A tyrosine, set between lysines on a short helix, was the landmark of this site on a yippee-like protein from Pentapetalae. The binder was an antibody Fv. Nothing here was measured: every structure and every effect on binding was a computational prediction.

The target sequence: MAEFGGNPFYSCRNCLNPLAFQDDLLSKTFKAVSGDAYMFQYAMNIVLGRREEKKLMTGVYTIANIYCGKCGQELGWHYLRAHDPKQKYKEGNFILEKLKMIKEQY

The starting antibody: VH: EVQLVQSGAEVKKPGESLKISCKGSGYTFTKSYIGWVRQMPGKGLEWMGLIYLGDGYTEYSPSFQGQVTISADKSITTAYLQWSSLKASDTAMYYCARSNGLLGFAFDSWGQGTLVTVSS VL: DIVMTQTPLSSPVTLGQPASISCRSSQSLDSDDQGTYLSWLQQRPGQPPRLLIYEASKRASGVPDRFSGSGAGTDFTLKISRVEAEDVGVYYCMQALKSPDTFGGGTKVEIK

Folding the sequences together gives this model.
């Protein structure tokens, strides 16, 4: 299994599968239906769903839903394309819902 | 530390061209936006447009569309604001400002300004 | 375009007293990604603008805690709890939700 020595990280709340390092956290101020969500530049041990168009308050996006690779818990979404050019900074980033994660410390 | 250093003040005549610059340092260039803001003497701030430094996408306020050109040179981390033919009404202070899209797209760093004076 | 209406135009304040600046937008600035796309800028005399508040209520790095922002939707407020001499200048609200980005007309804070 992966060696995570010393770096705080986030795990799936349902099964403790490691999902993202704190060092990859970009923003804590995103929102999902479940509440607050965090943006990460990388996420691990996940499965992406099929491409979907999603209309959000800031425009239309192509996304893939994120599922825990171990237990299948829906965790958030991955931005594949931002159709509004002003929102392109989001492309390639991962949104993980705060209520679906637990922060772990070594 | 993000730093934006603008080119020096300009005194021009109507009809002349001008290109002013904004050189950045201390940030991830390809994930930043540079905006241009005009402040006419004694007036407030006006957003002119921006450029995304990742792919060169430009966007203009309708008030400035066709009036100026925004561009960048990634190799020297520099953004530009350019007029093909200046008017006396272009006399103003021009600021560049940077955002990385976070912080609600706030401009978290500002250049010192370039004063452009256009008079006959 | 989103219109930003800022009041008052001028705010003369006795040193050490509070100041309060209002900003209204013609449509909601709330979002599902980064909260509220509203920022406050300070421009001291002869200086470039400086970011004070982002996402309606969060202080930028190095900004003293006497500055606070509040509001959501279309109504926003910047407060200075005790005005100091260095707070003289013009304050602007700015929205960045929809292009073109737009500023309020500015509020001049001065010591009376």
């Amino acid at each position: 299994m992966a060696e995570f020595g010393g770096n705080p990280f986030y795990s799936c709340r349902n099964c403790l599968n490691p999902l993202a390092f704190q060092d990859d956290l970009l923003s804590k101020t995103f929102k999902a239906v479940s509440g607050d969500a965090y943006m990460f530049q990388y996420a691990m041990n996940i499965v992406l769903g099929r491409r979907e168009e999603k209309k959000l308050m800031t425009g239309v996006y192509t996304i893939a839903n994120i599922y825990c690779g171990k237990c299948g818990q829906e965790l958030g979404w991955h931005y594949l394309r931002a159709h509004d050019p002003k929102q392109k900074y989001k492309e390639g980033n991962f949104i993980l819902e705060k209520l679906k994660m637990i922060k772990e410390q070594y | 530390e993000v730093q934006l250093v603008q080119s020096g003040a300009e005194v021009k005549k109507p009809g002349e061209s001008l290109k002013i610059s904004c050189k950045g340092s201390g940030y991830t260039f390809t994930k930043s936006y540079i905006g241009w803001v005009r402040q006419m003497p004694g007036k407030g701030l006006e957003w002119m447009g921006l450029i995304y430094l990742g792919d060169g996408y430009t966007e203009y306020s309708p008030s400035f569309q066709g009036q100026v050109t925004i561009s960048a040179d990634k190799s020297i981390t520099t953004a530009y604001l350019q007029w093909s033919s200046l008017k006396a009404s272009d006399t103003a202070m021009y600021y560049c400002a940077r955002s990385n899209g976070l912080l609600g797209f706030a401009f978290d760093s500002w250049g010192q300004g370039t004063l452009v004076t256009v008079s006959s | 375009d989103i219109v930003m209406t800022q009041t008052p135009l001028s705010s003369p304040v006795t040193l050490g007293q509070p100041a309060s600046i209002s900003c209204r937008s013609s449509q909601s600035l709330d979002s599902d990604d980064q909260g509220t796309y509203l920022s406050w800028l300070q421009q001291r005399p002869g200086q470039p603008p400086r970011l004070l508040i982002y996402e309606a209520s969060k202080r930028a790095s190095g900004v003293p805690d006497r500055f606070s922002g509040s509001g959501a939707g279309t109504d926003f407020t910047l407060k200075i709890s005790r005005v100091e001499a260095e707070d003289v200048g013009v304050y602007y609200c700015m929205q960045a939700l929809k292009s073109p980005d737009t500023f309020g007309g500015g509020t001049k804070v001065e010591i009376k």

I'll label antibody residues heavy or light, numbered sequentially along each chain; unlabelled residues are the target's. At the start, the heavy chain gathered around that tyrosine, Tyr89, and nearby Lys86 and Lys88, while the light chain's CDR-L1 reached the loops carrying Phe30 and Met57. Each design was built on the best so far, the incumbent, and compared with it.

With heavy G101I/light E55Y, predicted affinity was far lower. The backbone of heavy Gly101 had hydrogen-bonded to Tyr89, and light Glu55 had rested against Thr29. The new complex could not be placed reliably, so crowding by the larger side chains was only a guess.

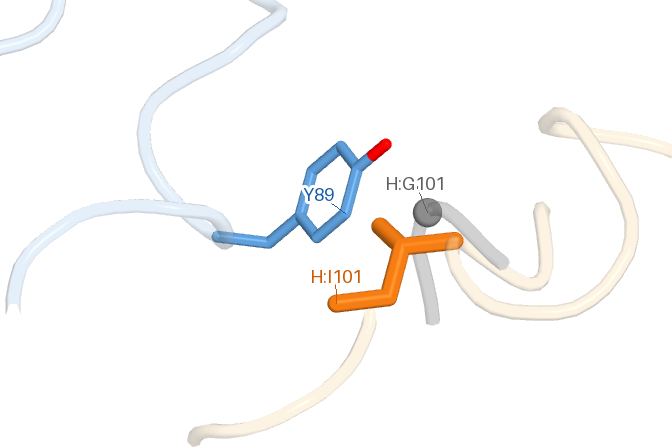
Heavy G101I near Tyr89, overlaid on the earlier pose, with the old side chain gray, the new one orange and the target blue. Throughout, dashed lines are the polar contacts of just the one model drawn; some don't hold up in repeat predictions, and the text doesn't count them.

Light Y37F/A96S was computed to be favorable and became the incumbent. Without its hydroxyl, the light 37 ring went from grazing Thr58 to packing against it, perhaps suiting threonine's methyl group. Light Ser96 lost alanine's backbone hydrogen bond to Lys86, but heavy Glu59 gained a salt bridge to that lysine. Either replacement could have been responsible.

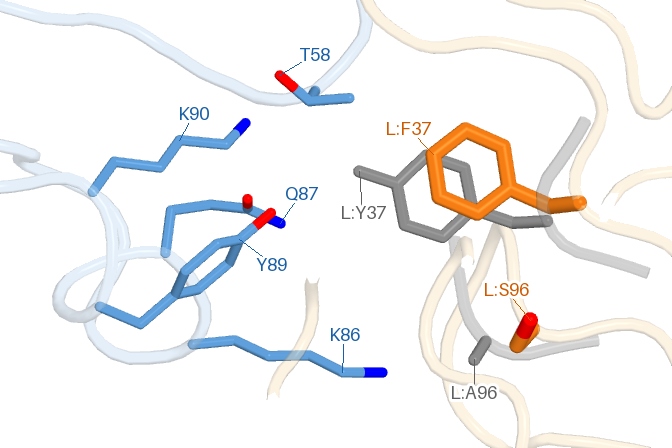
Light Y37F/A96S with Thr58, Lys86, Gln87 and Tyr89.

Heavy Y33H/light S96H was expected to hurt. Heavy His33 still lay against Lys86, but lacked tyrosine's hydrogen bond to its backbone and the contact with Tyr89. Light His96 gained a backbone hydrogen bond to Lys86, while the heavy Glu59 salt bridge disappeared.

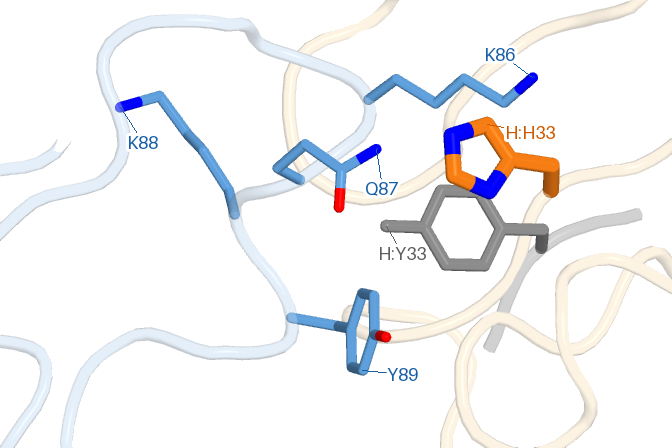
Heavy Y33H beside Lys86 through Tyr89.

For light S31L/D33V, predicted affinity was much lower. Light Ser31 had touched Met57, and light Asp33 had hydrogen-bonded to Thr58 and the Lys31 backbone. No dependable arrangement emerged, though valine's hydrocarbon side chain could not have replaced aspartate as a hydrogen-bond acceptor.

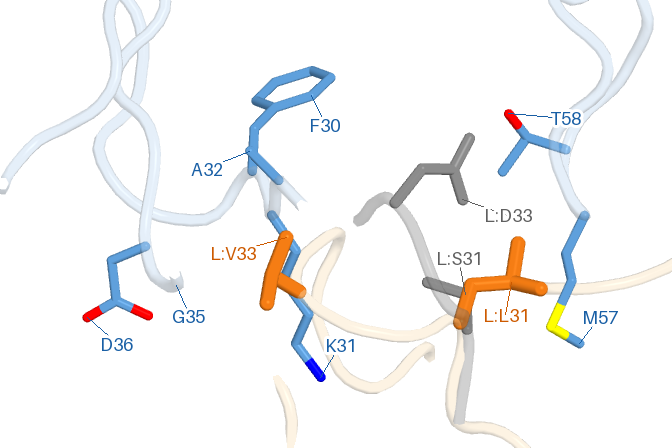
Light S31L/D33V overlaid on the earlier pose, near Phe30, Lys31, Met57 and Thr58.

Heavy F105E/light Q34H was computed to be strongly unfavorable. Heavy Phe105 had covered Lys86 and Tyr89, while light Gln34 had hydrogen-bonded to Tyr89 and Lys90. The new geometry was uncertain; exchanging an aromatic face for a carboxylate plausibly sacrificed nonpolar packing.

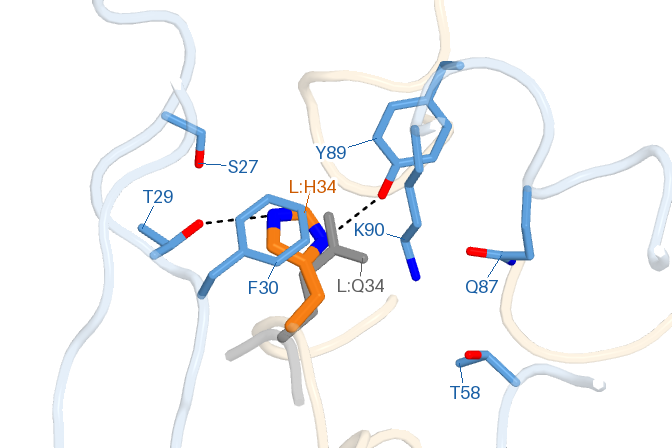
Light Q34H among Thr29, Phe30, Tyr89 and Lys90.

Predicted affinity was lower with heavy E59W/G101S. Tryptophan traded the Lys86 salt bridge for packing against Pro85 and Lys86, and heavy Tyr57 lost touch with that lysine. Serine kept the backbone bond to Tyr89 and added packing. The extra contact apparently did not repay the losses.

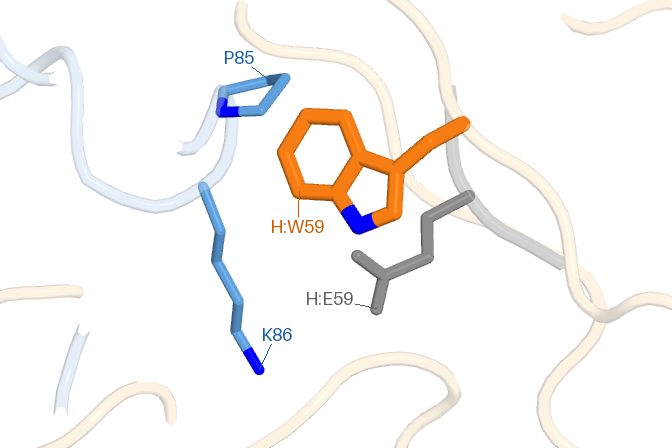
Heavy E59W beside Pro85 and Lys86.

Heavy G54E/light F37L was expected to hurt. Heavy 54 had no stable target contact before or after, and the smaller light Leu37 no longer held Thr58. That suggested a use for the ring's reach, although polar contacts elsewhere also shifted.

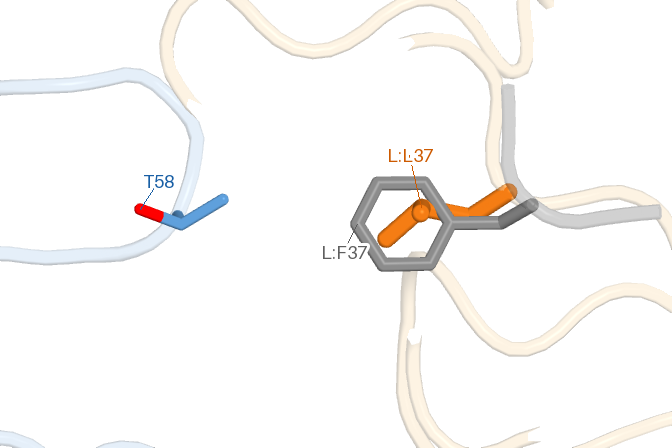
Light F37L near Thr58.

Heavy G101F/light D32E gave far lower predicted affinity, with no trustworthy placement. Phenylalanine put bulk where glycine's backbone had met Tyr89, and glutamate lengthened a side chain that had hydrogen-bonded to the Met57 backbone. Limited room at heavy 101 was again a possible explanation.

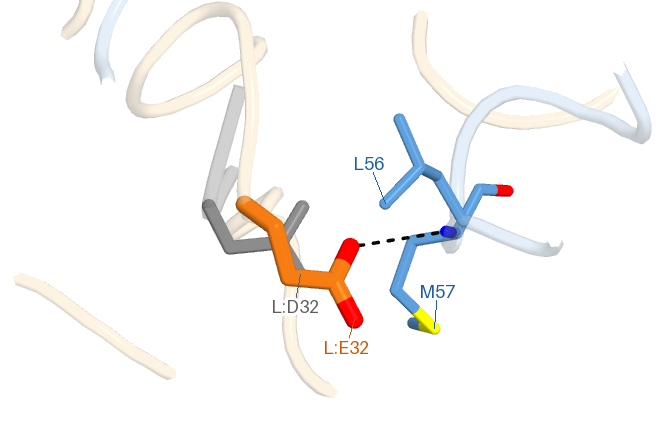
Light D32E with Leu56 and Met57.

Heavy Y33V/light S96Y was expected to hurt badly. Valine removed the ring spanning Lys86 and Tyr89, while tyrosine replaced a serine that had only brushed Lys86. The complex was too uncertain to show which mattered.

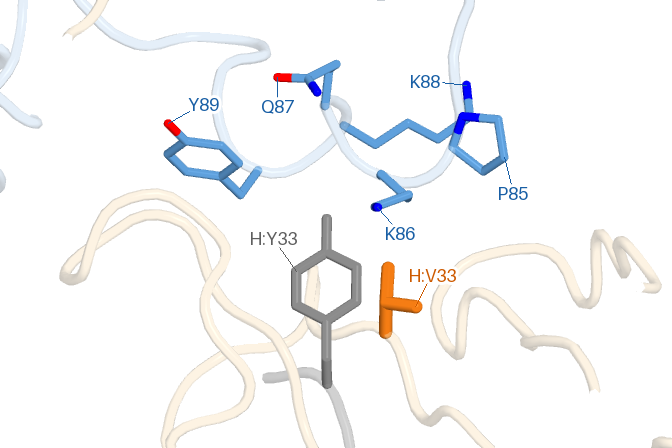
Heavy Y33V alongside Pro85 through Tyr89.

The computed effect of heavy E59R/light D30I was very unfavorable. Heavy Glu59 had paired with Lys86, whereas light Asp30 had scarcely met Met57. The new contacts were unresolved, but a positive arginine near a positive lysine suggested repulsion.

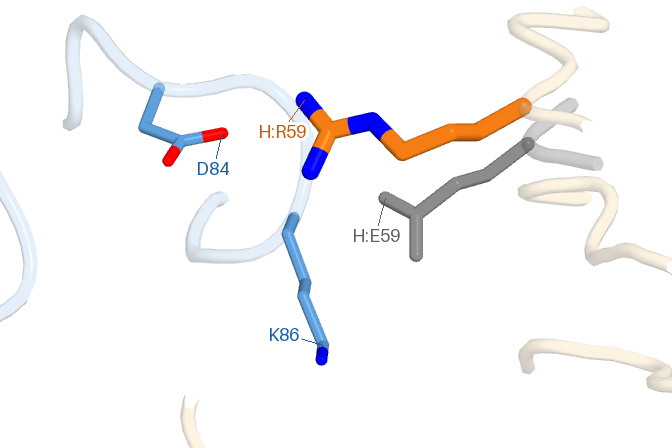
Heavy E59R near Asp84 and Lys86.

With heavy F105W/light D101E, predicted affinity fell sharply. Both original residues had engaged Lys86, phenylalanine by packing and aspartate by a salt bridge. The replacements kept the chemistry but added size, and no credible fit emerged, perhaps because space around that lysine was tight.

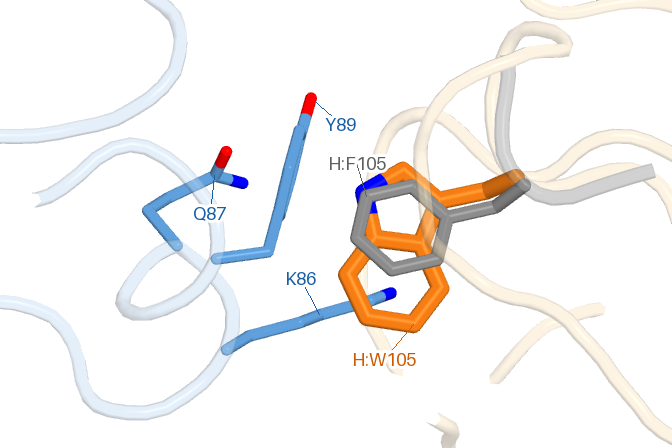
Heavy F105W with Lys86, Gln87 and Tyr89.

Light G35E/K58N was expected to help, and both replacements were carried forward. Light Glu35 kept glycine's backbone-to-backbone hydrogen bond with Thr29 and added packing there, while light Asn58 largely withdrew from that threonine. This rearrangement apparently outweighed losing the heavy Glu59 salt bridge and the light Gln34 hydrogen bonds, perhaps aided by light Asp33 pairing with Lys90.

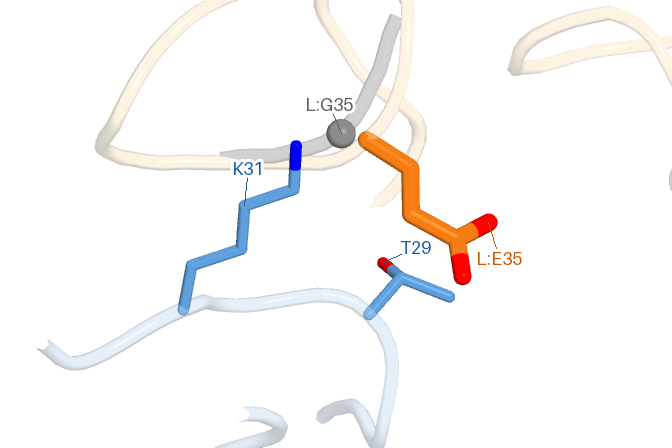
Light G35E beside Thr29 and Lys31.

Light Q34M/E35T was computed to be highly unfavorable. Methionine still lay against Phe30, and threonine preserved both the backbone bond and the packing at Thr29. The contacts did not explain this result.

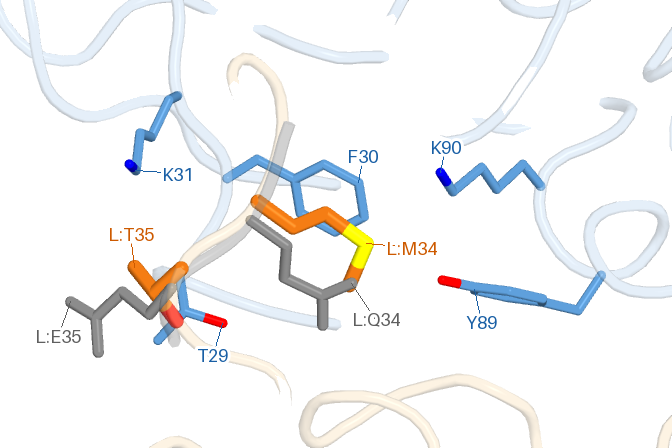
Light Q34M/E35T with Thr29, Phe30, Tyr89 and Lys90.

Light D32Y/E55L left predicted affinity about the same, so the incumbent stayed. Tyrosine still touched Met57 but lost the bond to its backbone and the contact with Leu56. Leucine kept the packing at Thr29 without glutamate's hydrogen bond, and light Gln34 bonded to Thr29 instead. Gains and losses may have cancelled.

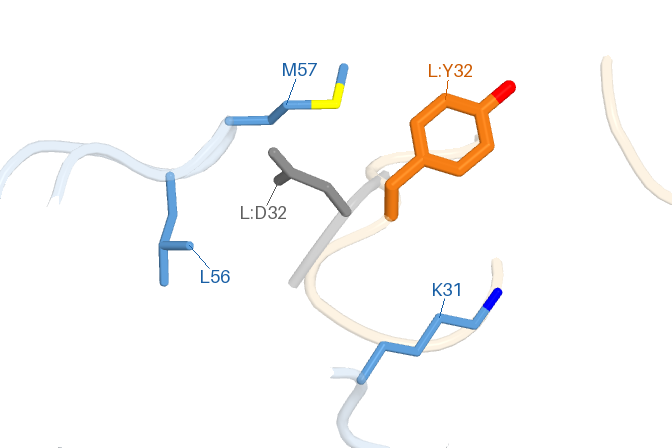
Light D32Y near Lys31, Leu56 and Met57.

Predicted affinity was lower for light E35G/D101G. Light Gly35 only skimmed Thr29, without the earlier packing or backbone bond, and light Gly101 had no carboxylate to pair with Lys86. Either loss could have accounted for the decline.

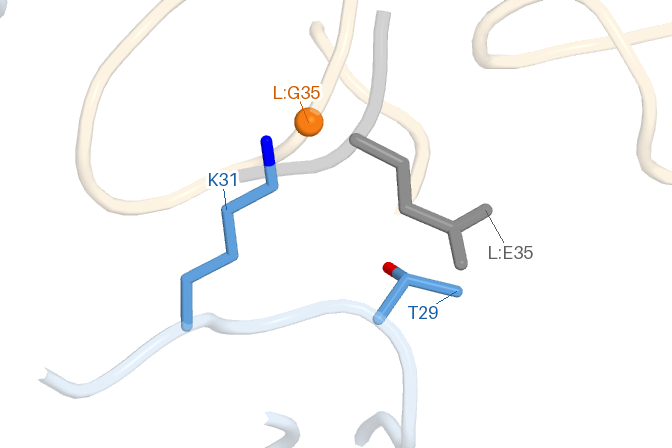
Light E35G beside Thr29 and Lys31.

Heavy Y33N/L50H was computed to be roughly neutral and was not kept. Asparagine gave up tyrosine's packing and hydrogen bond, and histidine lost leucine's faint contact with Lys86. A new backbone bond from light Ser96 to Lys86 may have compensated. Heavy Tyr33 thus appeared dispensable in this setting.

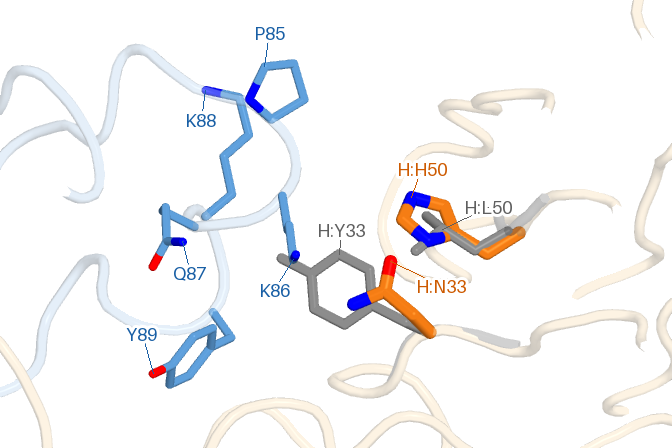
Heavy Y33N/L50H alongside Pro85 through Tyr89.

Heavy L50S/Y57N was expected to hurt greatly. Serine made no lasting target contact, and asparagine hardly reached Pro85, where tyrosine had packed. Aromatic rings sit well against proline, so that loss was a plausible cause, despite new contacts from heavy Lys31 to Tyr89 and Glu91.

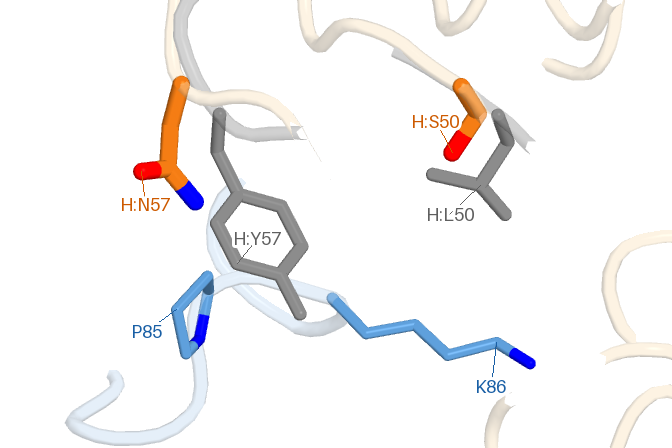
Heavy L50S/Y57N with Pro85 and Lys86.

With heavy G54L/light E55L, predicted affinity was higher, giving a new incumbent. Light Leu55 again kept the packing at Thr29 while light Gln34 took over hydrogen bonding to it. Heavy Leu54, like glycine, had no stable target contact, leaving its contribution unexplained.

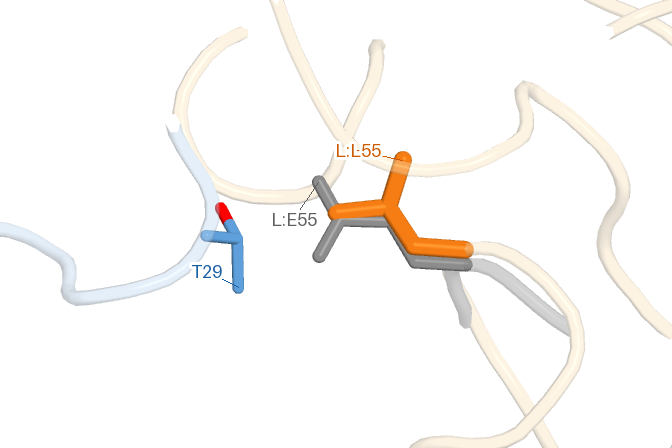
Light E55L beside Thr29.

That design was the best overall, with predicted affinity far above the start and a confidently modelled interface. It carried heavy G54L and light G35E/Y37F/E55L/K58N/A96S.

Its sequence: VH: EVQLVQSGAEVKKPGESLKISCKGSGYTFTKSYIGWVRQMPGKGLEWMGLIYLLDGYTEYSPSFQGQVTISADKSITTAYLQWSSLKASDTAMYYCARSNGLLGFAFDSWGQGTLVTVSS VL: DIVMTQTPLSSPVTLGQPASISCRSSQSLDSDDQETFLSWLQQRPGQPPRLLIYLASNRASGVPDRFSGSGAGTDFTLKISRVEAEDVGVYYCMQSLKSPDTFGGGTKVEIK

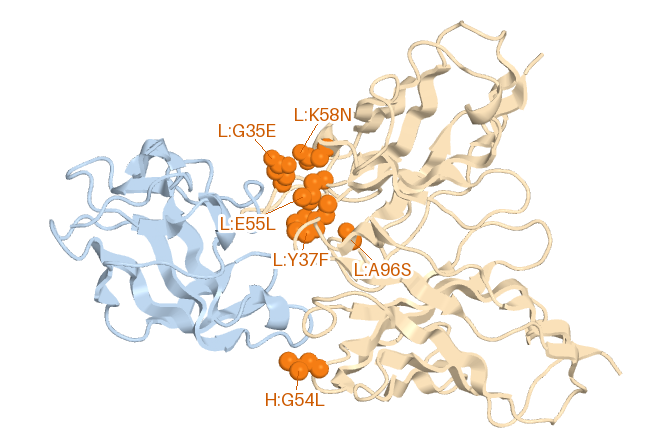
The whole final complex, with the target pale blue, the binder pale orange and side chains differing from the start as orange spheres.

So what did this target want? Because replacements came in pairs, each preference was an inference. Around Lys86, Lys88 and Lys90, the predictions favored acidic partners: light Asp101, heavy Asp55 and light Asp33, respectively. They favored nonpolar packing alongside, with heavy Leu102 and heavy Phe105 against Tyr89 and heavy Tyr57 against Pro85, and a glycine at heavy 101 offering its backbone to Tyr89. Along the Thr29 loop, they favored glutamine at light 34, glutamate at light 35 and leucine at light 55, with phenylalanine at light 37 near Thr58.

Heavy Tyr33 and light Asp32 also lined the interface, but each could be replaced at little predicted cost in one pairing. The changes to avoid were added bulk at heavy 101, heavy 105 or light 96, a positive or bulky residue at heavy 59, loss of the rings at heavy 57 or heavy 105, and disturbance of the short acids at light 33 and light 101.